Single substitutions in a minibinder against a bacterial Aha1-like domain

The target was a bacterial protein annotated as containing an Activator of Hsp90 ATPase homologue 1/2-like C-terminal domain.

Target sequence: MCYKLNPFSLMPTEITINAIITSDRKKVWEYYTNSSHITSWNFADPSWHCPAAKVDLVAGGKYFARMEAKDGSFGFDFEAIFDEVKDFQSLSYTMPDGRKVKVQFLDKSPNTEVIVVFDAESENPVEMQRDGWQSILNNFKHYVESN

The starting design was a helical minibinder of 72 residues: EEIKKRLKKLYKRLKKLAEKSPENEEVARKITRIQWLLMFIGVKPLNEEDIKELEKIVKRFEKFIEEFEKKQ

Structure prediction before any mutation:
Amino acid sequence: MCYKLNPFSLMPTEITINAIITSDRKKVWEYYTNSSHITSWNFADPSWHCPAAKVDLVAGGKYFARMEAKDGSFGFDFEAIFDEVKDFQSLSYTMPDGRKVKVQFLDKSPNTEVIVVFDAESENPVEMQRDGWQSILNNFKHYVESN
Amino acid sequence: EEIKKRLKKLYKRLKKLAEKSPENEEVARKITRIQWLLMFIGVKPLNEEDIKELEKIVKRFEKFIEEFEKKQ
Repeated sequence: MCYKLNPFSLMPTEITINAIITSDRKKVWEYYTNSSHITSWNFADPSWHCPAAKVDLVAGGKYFARMEAKDGSFGFDFEAIFDEVKDFQSLSYTMPDGRKVKVQFLDKSPNTEVIVVFDAESENPVEMQRDGWQSILNNFKHYVESN
Repeated sequence: EEIKKRLKKLYKRLKKLAEKSPENEEVARKITRIQWLLMFIGVKPLNEEDIKELEKIVKRFEKFIEEFEKKQ
């Protein structure tokens, strides 16, 4: 990437990740949004797990997930408020620091493409953020395809 | 390994600051940033460039904590 191509870096950096999932869109949506499934995939690395989640899937509803290292050394809560929910098609939410996430579920029969676009935070490296969020999405893909 | 230990130590120091200043949004934001970082650095092996970037982050957090502790 050429560093000269972005002379107006006053906008938040958006990161795009995706996955092609060998499943229909209704199942992909259900597994992405249902807290009983979220606890099975919502972590970036196998040394972590997600022991609890709660989703109020409406505009203004709360998205909650607990992230913990399996060895018990560290844990935190992921929280957000849904901005928009279009059943089976898309959803978006805003994190407490104002960063937005948009998720699209594209029909690629017999498959579904999930595209996630999120605002990068400015303190941590963009590449590490991309890799981390992509790893979570890859876990989701594998979970849907195996269950 | 060494960088992960430093990050965990910074997390603990930030948590103590938050106990003293529970309404401080900047401290809460720093805690959120370091929590995500600790999870993300386990996704793949860290190369020399990754360590160099993480070192800069550690120094920035250390400076923030030291400055905050002086004023408390």

The site on the target combined an aromatic patch (Phe74, Phe76 and Phe78, near Met67), a loop bearing Ala44 and Trp48, and an acidic loop (Glu121 to Pro125) leading into a helix (Met128 to Ser135). The binder faced it mainly with its second and third helices. All structures and effects on binding were computed, and none was measured. Each mutant was made from the best design so far, called the reference, and compared with it.

(1) Leu37Ile, in the binder's second helix, left predicted binding about the same. Leucine had packed against target Asn124, and isoleucine kept that contact while also reaching Met128. Nearby, binder Arg33 lost its salt bridge to target Asp97 and its backbone hydrogen bond with Asn124. Gains and losses may have cancelled, and the starting design remained the reference.

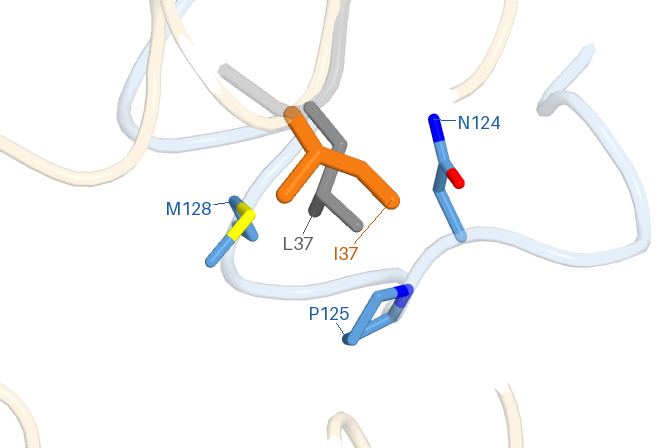
Leu37Ile beside target Asn124, Pro125 and Met128, with the old side chain in gray, the new one in orange and target residues in blue. Dashes in these pictures mark polar contacts in a single prediction; some don't hold up in repeat predictions, and the text doesn't count them.

(2) With Glu53Tyr, in the third helix, the modelled interaction got weaker. The glutamate had only grazed target Pro125, whereas tyrosine packed against it, as aromatic rings often do with proline. However, binder Asp50 lost contact with target Met128, and Arg33 exchanged its salt bridge to target Asp97 for one to Glu123. These shifts did not clearly explain the decline, and Glu53 was kept.

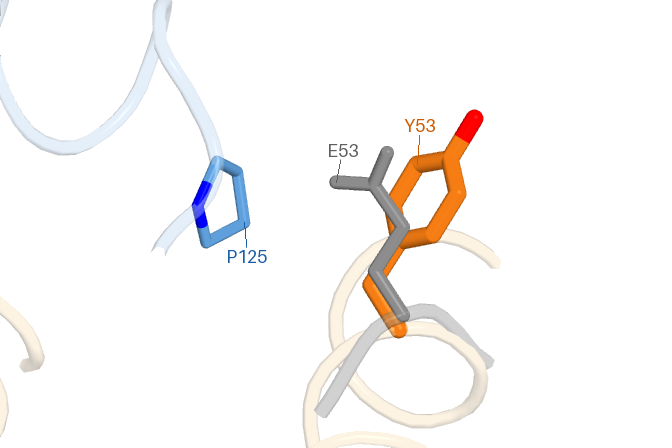
Glu53Tyr beside target Pro125.

(3) Leu37Arg made no appreciable difference to predicted binding. Arginine retained leucine's packing on target Asn124 and added Met128, probably because the hydrocarbon part of its long side chain could stand in for leucine. Binder Met39 gained target Met67 but lost Ala44. The reference was unchanged.

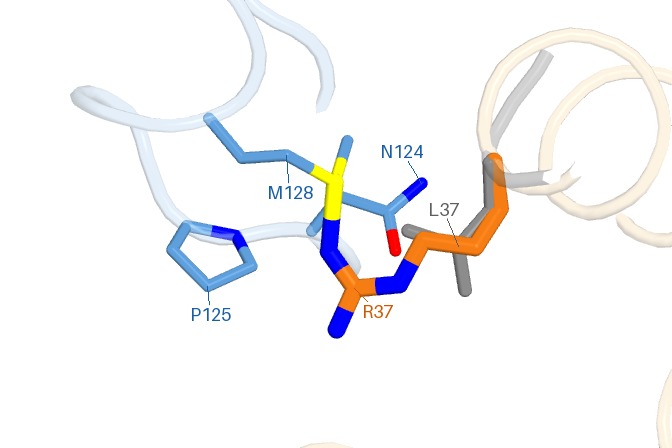
Leu37Arg with target Asn124, Pro125 and Met128.

(4) The Leu37Tyr mutant was expected to bind about as well as the reference. Tyrosine packed on target Asn124, as leucine had, and also formed a hydrogen bond to it. Binder Lys30 lost its salt bridge to target Glu123, while Arg33 gained one there and lost that to Asp97. The extra hydrogen bond brought no net benefit, and Leu37 stayed.

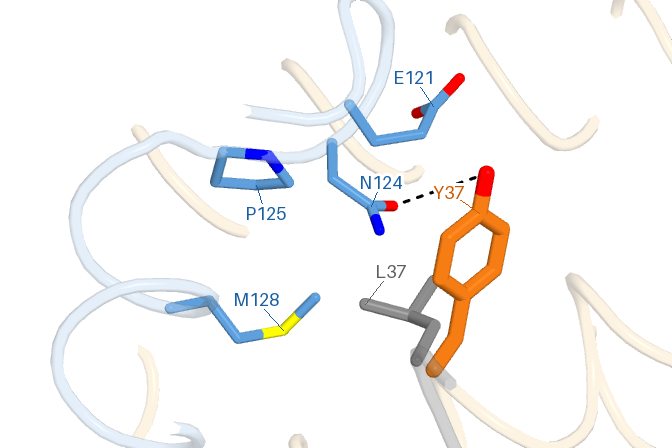
Leu37Tyr with target Glu121, Asn124, Pro125 and Met128.

(5) Phe40Tyr, in the second helix, left the modelled interaction essentially unchanged. Phenylalanine had lain against target Ala44, Gln129, Gly132 and Trp133, where the absence of a side chain on glycine leaves room for a ring. Tyrosine kept the last three contacts, traded Ala44 for Met128 and hydrogen-bonded to Trp133. Either ring appeared to suit this surface, and the substitution was not adopted.

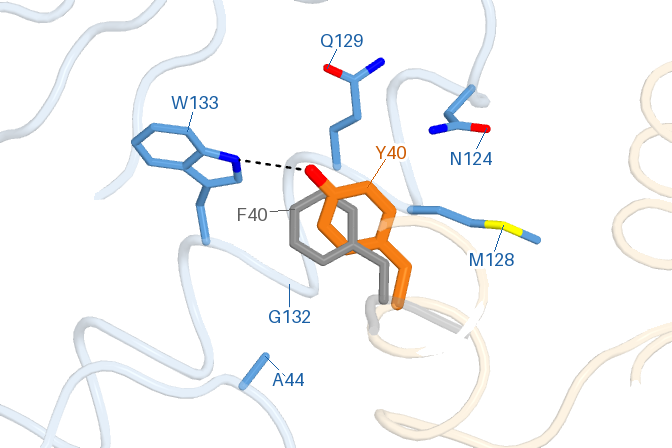
Phe40Tyr among target Ala44, Met128, Gln129, Gly132 and Trp133.

(6) For Leu37Ser, predicted binding was comparable to that of the reference. The small serine replaced leucine's packing on target Asn124 with a hydrogen bond, while binder Ile57 gained contact with Asn124 and Phe40 with target Met128. Neighbouring side chains may thus have compensated for the lost bulk. The starting design was retained.

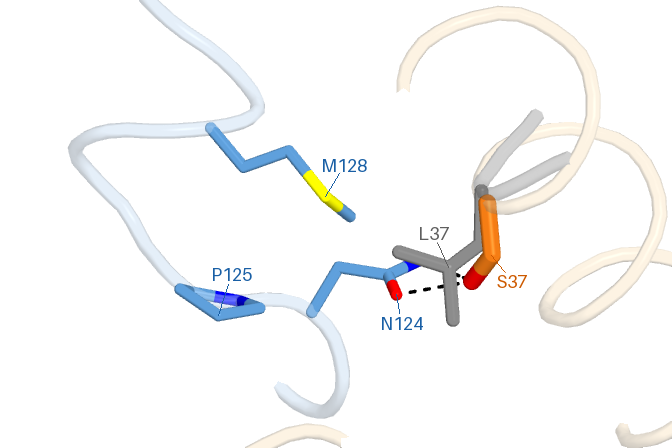
Leu37Ser near target Asn124, Pro125 and Met128.

(7) Asp50Lys, in the third helix, was expected to be neither a stronger nor a weaker binder. Aspartate had packed on target Met128; lysine instead formed a salt bridge with target Asp131, and binder Leu37 and Phe40 took up contact with Met128. Exposed salt bridges often contribute little because water competes for both charges, which may have applied here. Asp50 was kept.

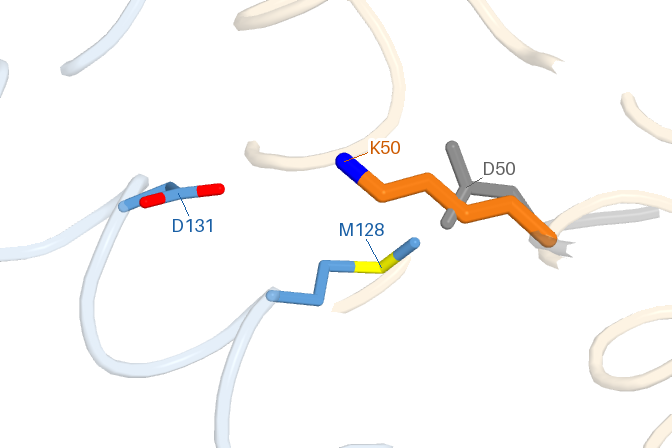
Asp50Lys with target Met128 and Asp131.

(8) Phe40Lys made predicted binding much weaker. The ring had covered target Ala44, Gln129, Gly132 and Trp133, and with lysine the binder could no longer be placed reliably, so no new contacts could be assigned. Since tyrosine had been tolerated, the likely cause was the exchange of a broad ring for a flexible, charged chain at a largely nonpolar spot. The substitution was discarded.

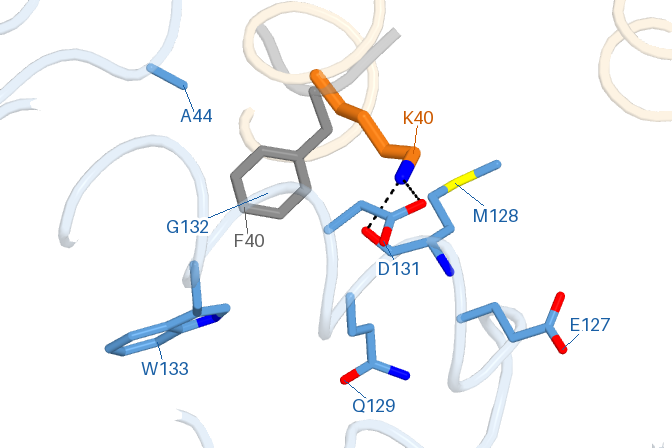
Phe40Lys with target Ala44, Met128, Gln129, Gly132 and Trp133.

(9) After Trp36Val, in the second helix, the modelled interaction got much weaker. Tryptophan had spanned target Phe76 and Phe78, whereas the valine mutant yielded no dependable binding arrangement. Valine is hydrophobic, but was probably too short to cover both rings, and it is also less favourable in a helix. Trp36 was retained.

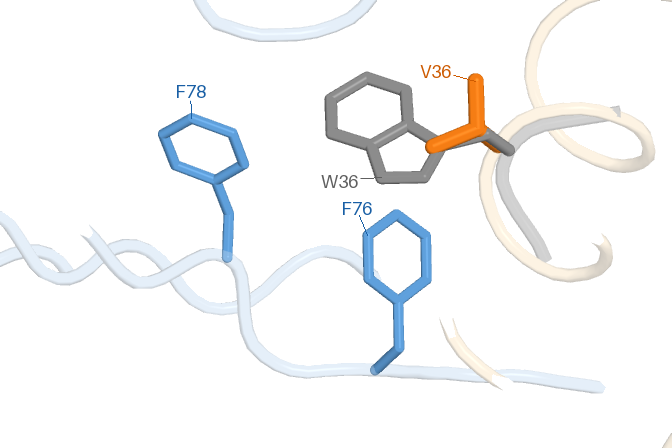
Trp36Val facing target Phe76 and Phe78.

(10) Lys30Glu, earlier in the second helix, made predicted binding stronger. Lysine had packed on target Glu123 and formed a salt bridge with it, while glutamate made no persistent target contact. Binder Arg60 now packed on Glu123, and Leu37 and Phe40 on target Met128, although Asp50 lost that contact. Binder Arg33 lost its salt bridge to target Asp97 but also moved clear of the like-charged Arg99. The benefit was probably indirect, though similar shifts in other mutants had brought no gain. This mutant became the reference.

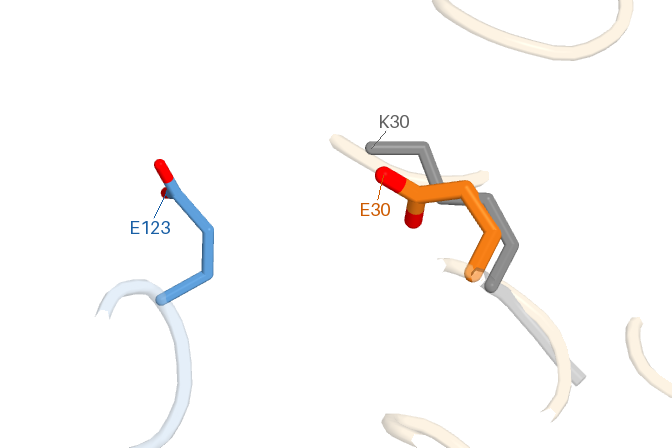
Lys30Glu beside target Glu123.

(11) The Leu37Asp mutant was expected to be a much weaker binder. In the new reference, leucine packed on target Asn124 and Met128; with aspartate, the position of the binder became uncertain. Small size or polarity alone was an unlikely cause, as serine had been tolerated in the starting design. A negative charge close to the target's acidic loop was a more plausible one. Leu37 was kept.

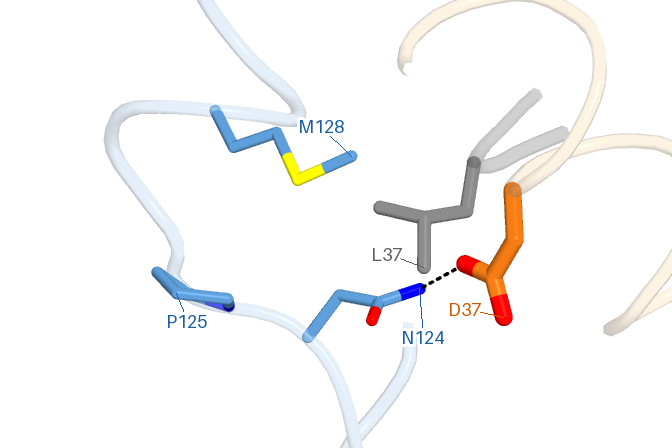
Leu37Asp with target Asn124, Pro125 and Met128.

(12) With Phe61Tyr, in the third helix, the modelled interaction got stronger. Neither ring made lasting contact with the target, and the only contact change was that binder Leu37 no longer packed on target Met128. The interface therefore did not account for the gain, although the added hydroxyl may have affected the binder's own packing. Tyr61 was carried forward with Glu30 in the new reference.

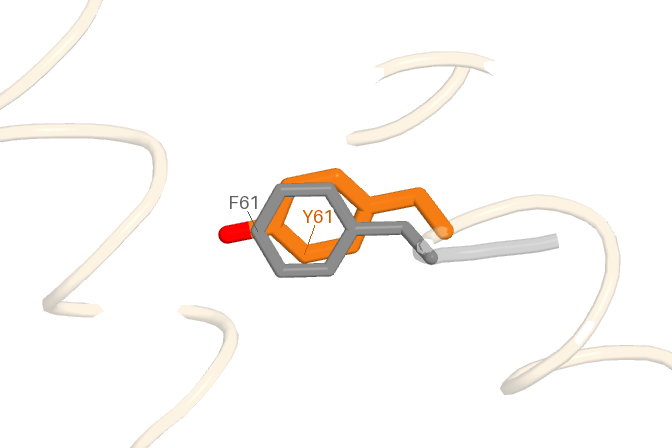
Phe61Tyr, with no target residue close enough to be drawn.

(13) Trp36Tyr led to much weaker predicted binding. Tryptophan had contacted both target Phe76 and Phe78, but tyrosine reached only Phe78. Binder Met39 also lost target Ala44, while Leu37 regained Met128. Together with the valine result, this suggested that the patch required the breadth of tryptophan's fused rings. The reference was unchanged.

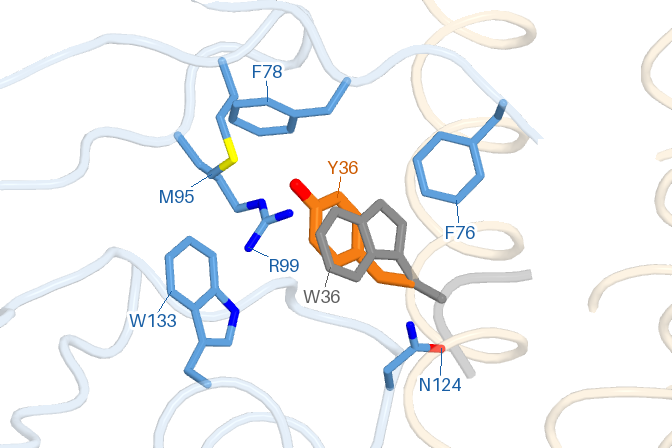
Trp36Tyr with target Phe76, Phe78, Met95, Arg99, Asn124 and Trp133.

(14) For Leu37Phe, the modelled interaction became much weaker. Phenylalanine packed on target Met128 and gave up leucine's contact with Asn124, which instead formed a hydrogen bond with binder Tyr61. Bulk alone was an unlikely explanation, because tyrosine had been accepted at position 37, albeit in an earlier reference. Every tolerated residue there had kept some contact with Asn124, so its loss may have mattered. Leu37 stayed.

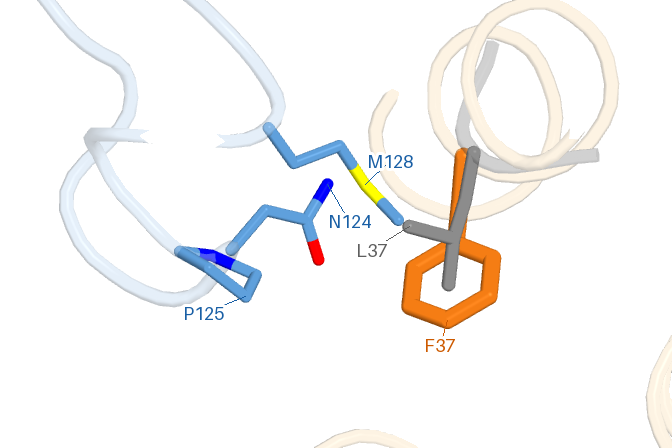
Leu37Phe near target Asn124, Pro125 and Met128.

(15) The Lys5Glu mutant, altered in the first helix, was expected to be a stronger binder. Neither lysine nor glutamate contacted the target consistently, and binder Met39 lost its packing on target Met67, so the contacts offered no explanation. Glutamate near the start of a lysine-rich helix may have stabilized it by complementing the helix dipole and easing charge repulsion. Glu5 joined Glu30 and Tyr61 in the reference.

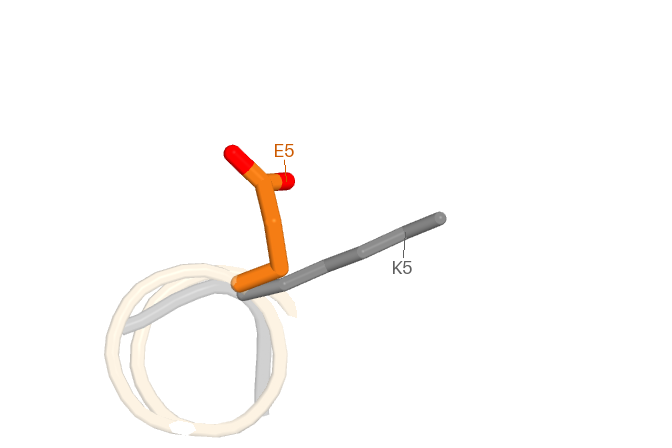
Lys5Glu, with no target residue within drawing distance.

(16) Predicted binding was much weaker with Arg33Ser, in the second helix. Arginine had packed on target Glu121 and Glu123, formed a salt bridge with Glu121 and made a backbone hydrogen bond with Asn124. The serine mutant gave no trustworthy model of the complex. Serine presumably lacked both the reach and the positive charge needed to hold this acidic loop, and Arg33 was retained.

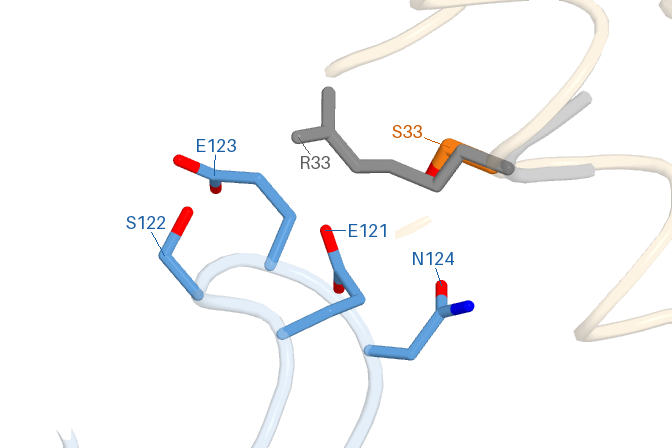
Arg33Ser laid onto the earlier design's pose, with target Glu121, Ser122, Glu123 and Asn124.

(17) Trp36Tyr, now made in the reference carrying Glu5, again left the modelled interaction much weaker. This time tyrosine kept target Phe76 and lost Phe78. Binder Met39 shifted from target Ala44 to Met67 and Phe76, and binder Gln35 lost target Phe74. In both backgrounds tyrosine covered only one of the two rings that tryptophan bridged, supporting the inference that its area was insufficient. Trp36 was kept.

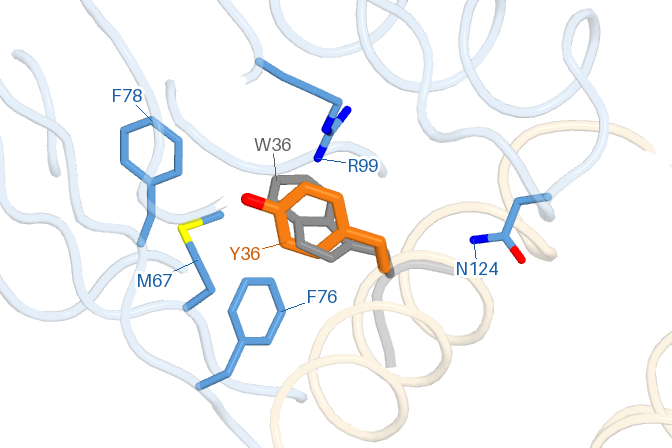
Trp36Tyr with target Met67, Phe76, Phe78, Arg99 and Asn124.

(18) Asp50Glu resulted in weaker predicted binding. Aspartate's packing on target Met128 disappeared, and the longer glutamate brought its negative charge close to target Asp131. Binder Phe40 also lost Met128. Lysine at position 50 had given up the same packing without penalty while pairing with Asp131, so charge repulsion was a likely contributor. The substitution was not adopted.

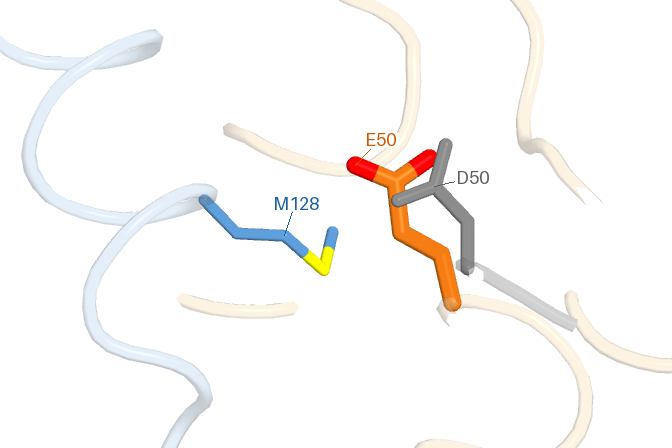
Asp50Glu beside target Met128.

The best design overall carried Lys5Glu, Lys30Glu and Phe61Tyr. It was expected to be a much stronger binder than the starting design, and its interface was predicted with confidence, although none of the three new side chains made steady contact with the target.

Final sequence: EEIKERLKKLYKRLKKLAEKSPENEEVAREITRIQWLLMFIGVKPLNEEDIKELEKIVKRYEKFIEEFEKKQ

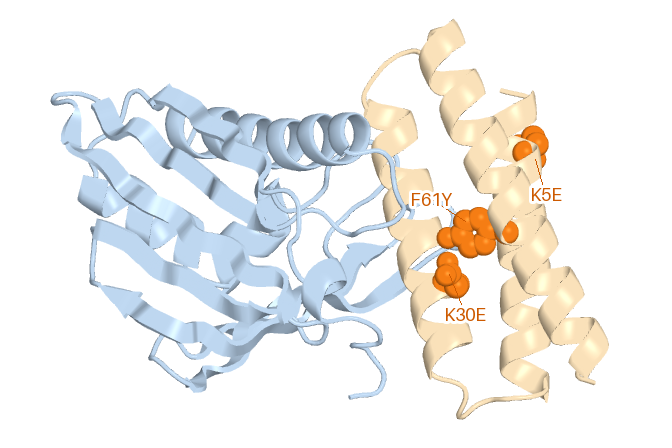
The final complex, with the target in pale blue, the binder in pale orange and side chains that differ from the start as orange spheres.

For this target, the predictions favoured an interface carried by three residues of the binder's second helix: a long, positive arginine at 33 against the target's Glu121 to Asn124 loop, tryptophan at 36 across target Phe76 and Phe78, and phenylalanine or tyrosine at 40 over target Gly132 and Trp133. Supporting contacts, not tested by substitution, included binder Tyr11, Gln35 and Leu38 on target Phe74, Met39 on target Ala44 and Trp48, and Arg60 on target Glu123. Binder position 37 accepted varied side chains that stayed in touch with target Asn124, and position 50 accepted aspartate or lysine. Outside the direct contacts, the predictions preferred glutamate at 5 and 30 and tyrosine at 61. They argued against serine at 33, smaller side chains at 36, lysine at 40, aspartate or phenylalanine at 37, glutamate at 50 and tyrosine at 53.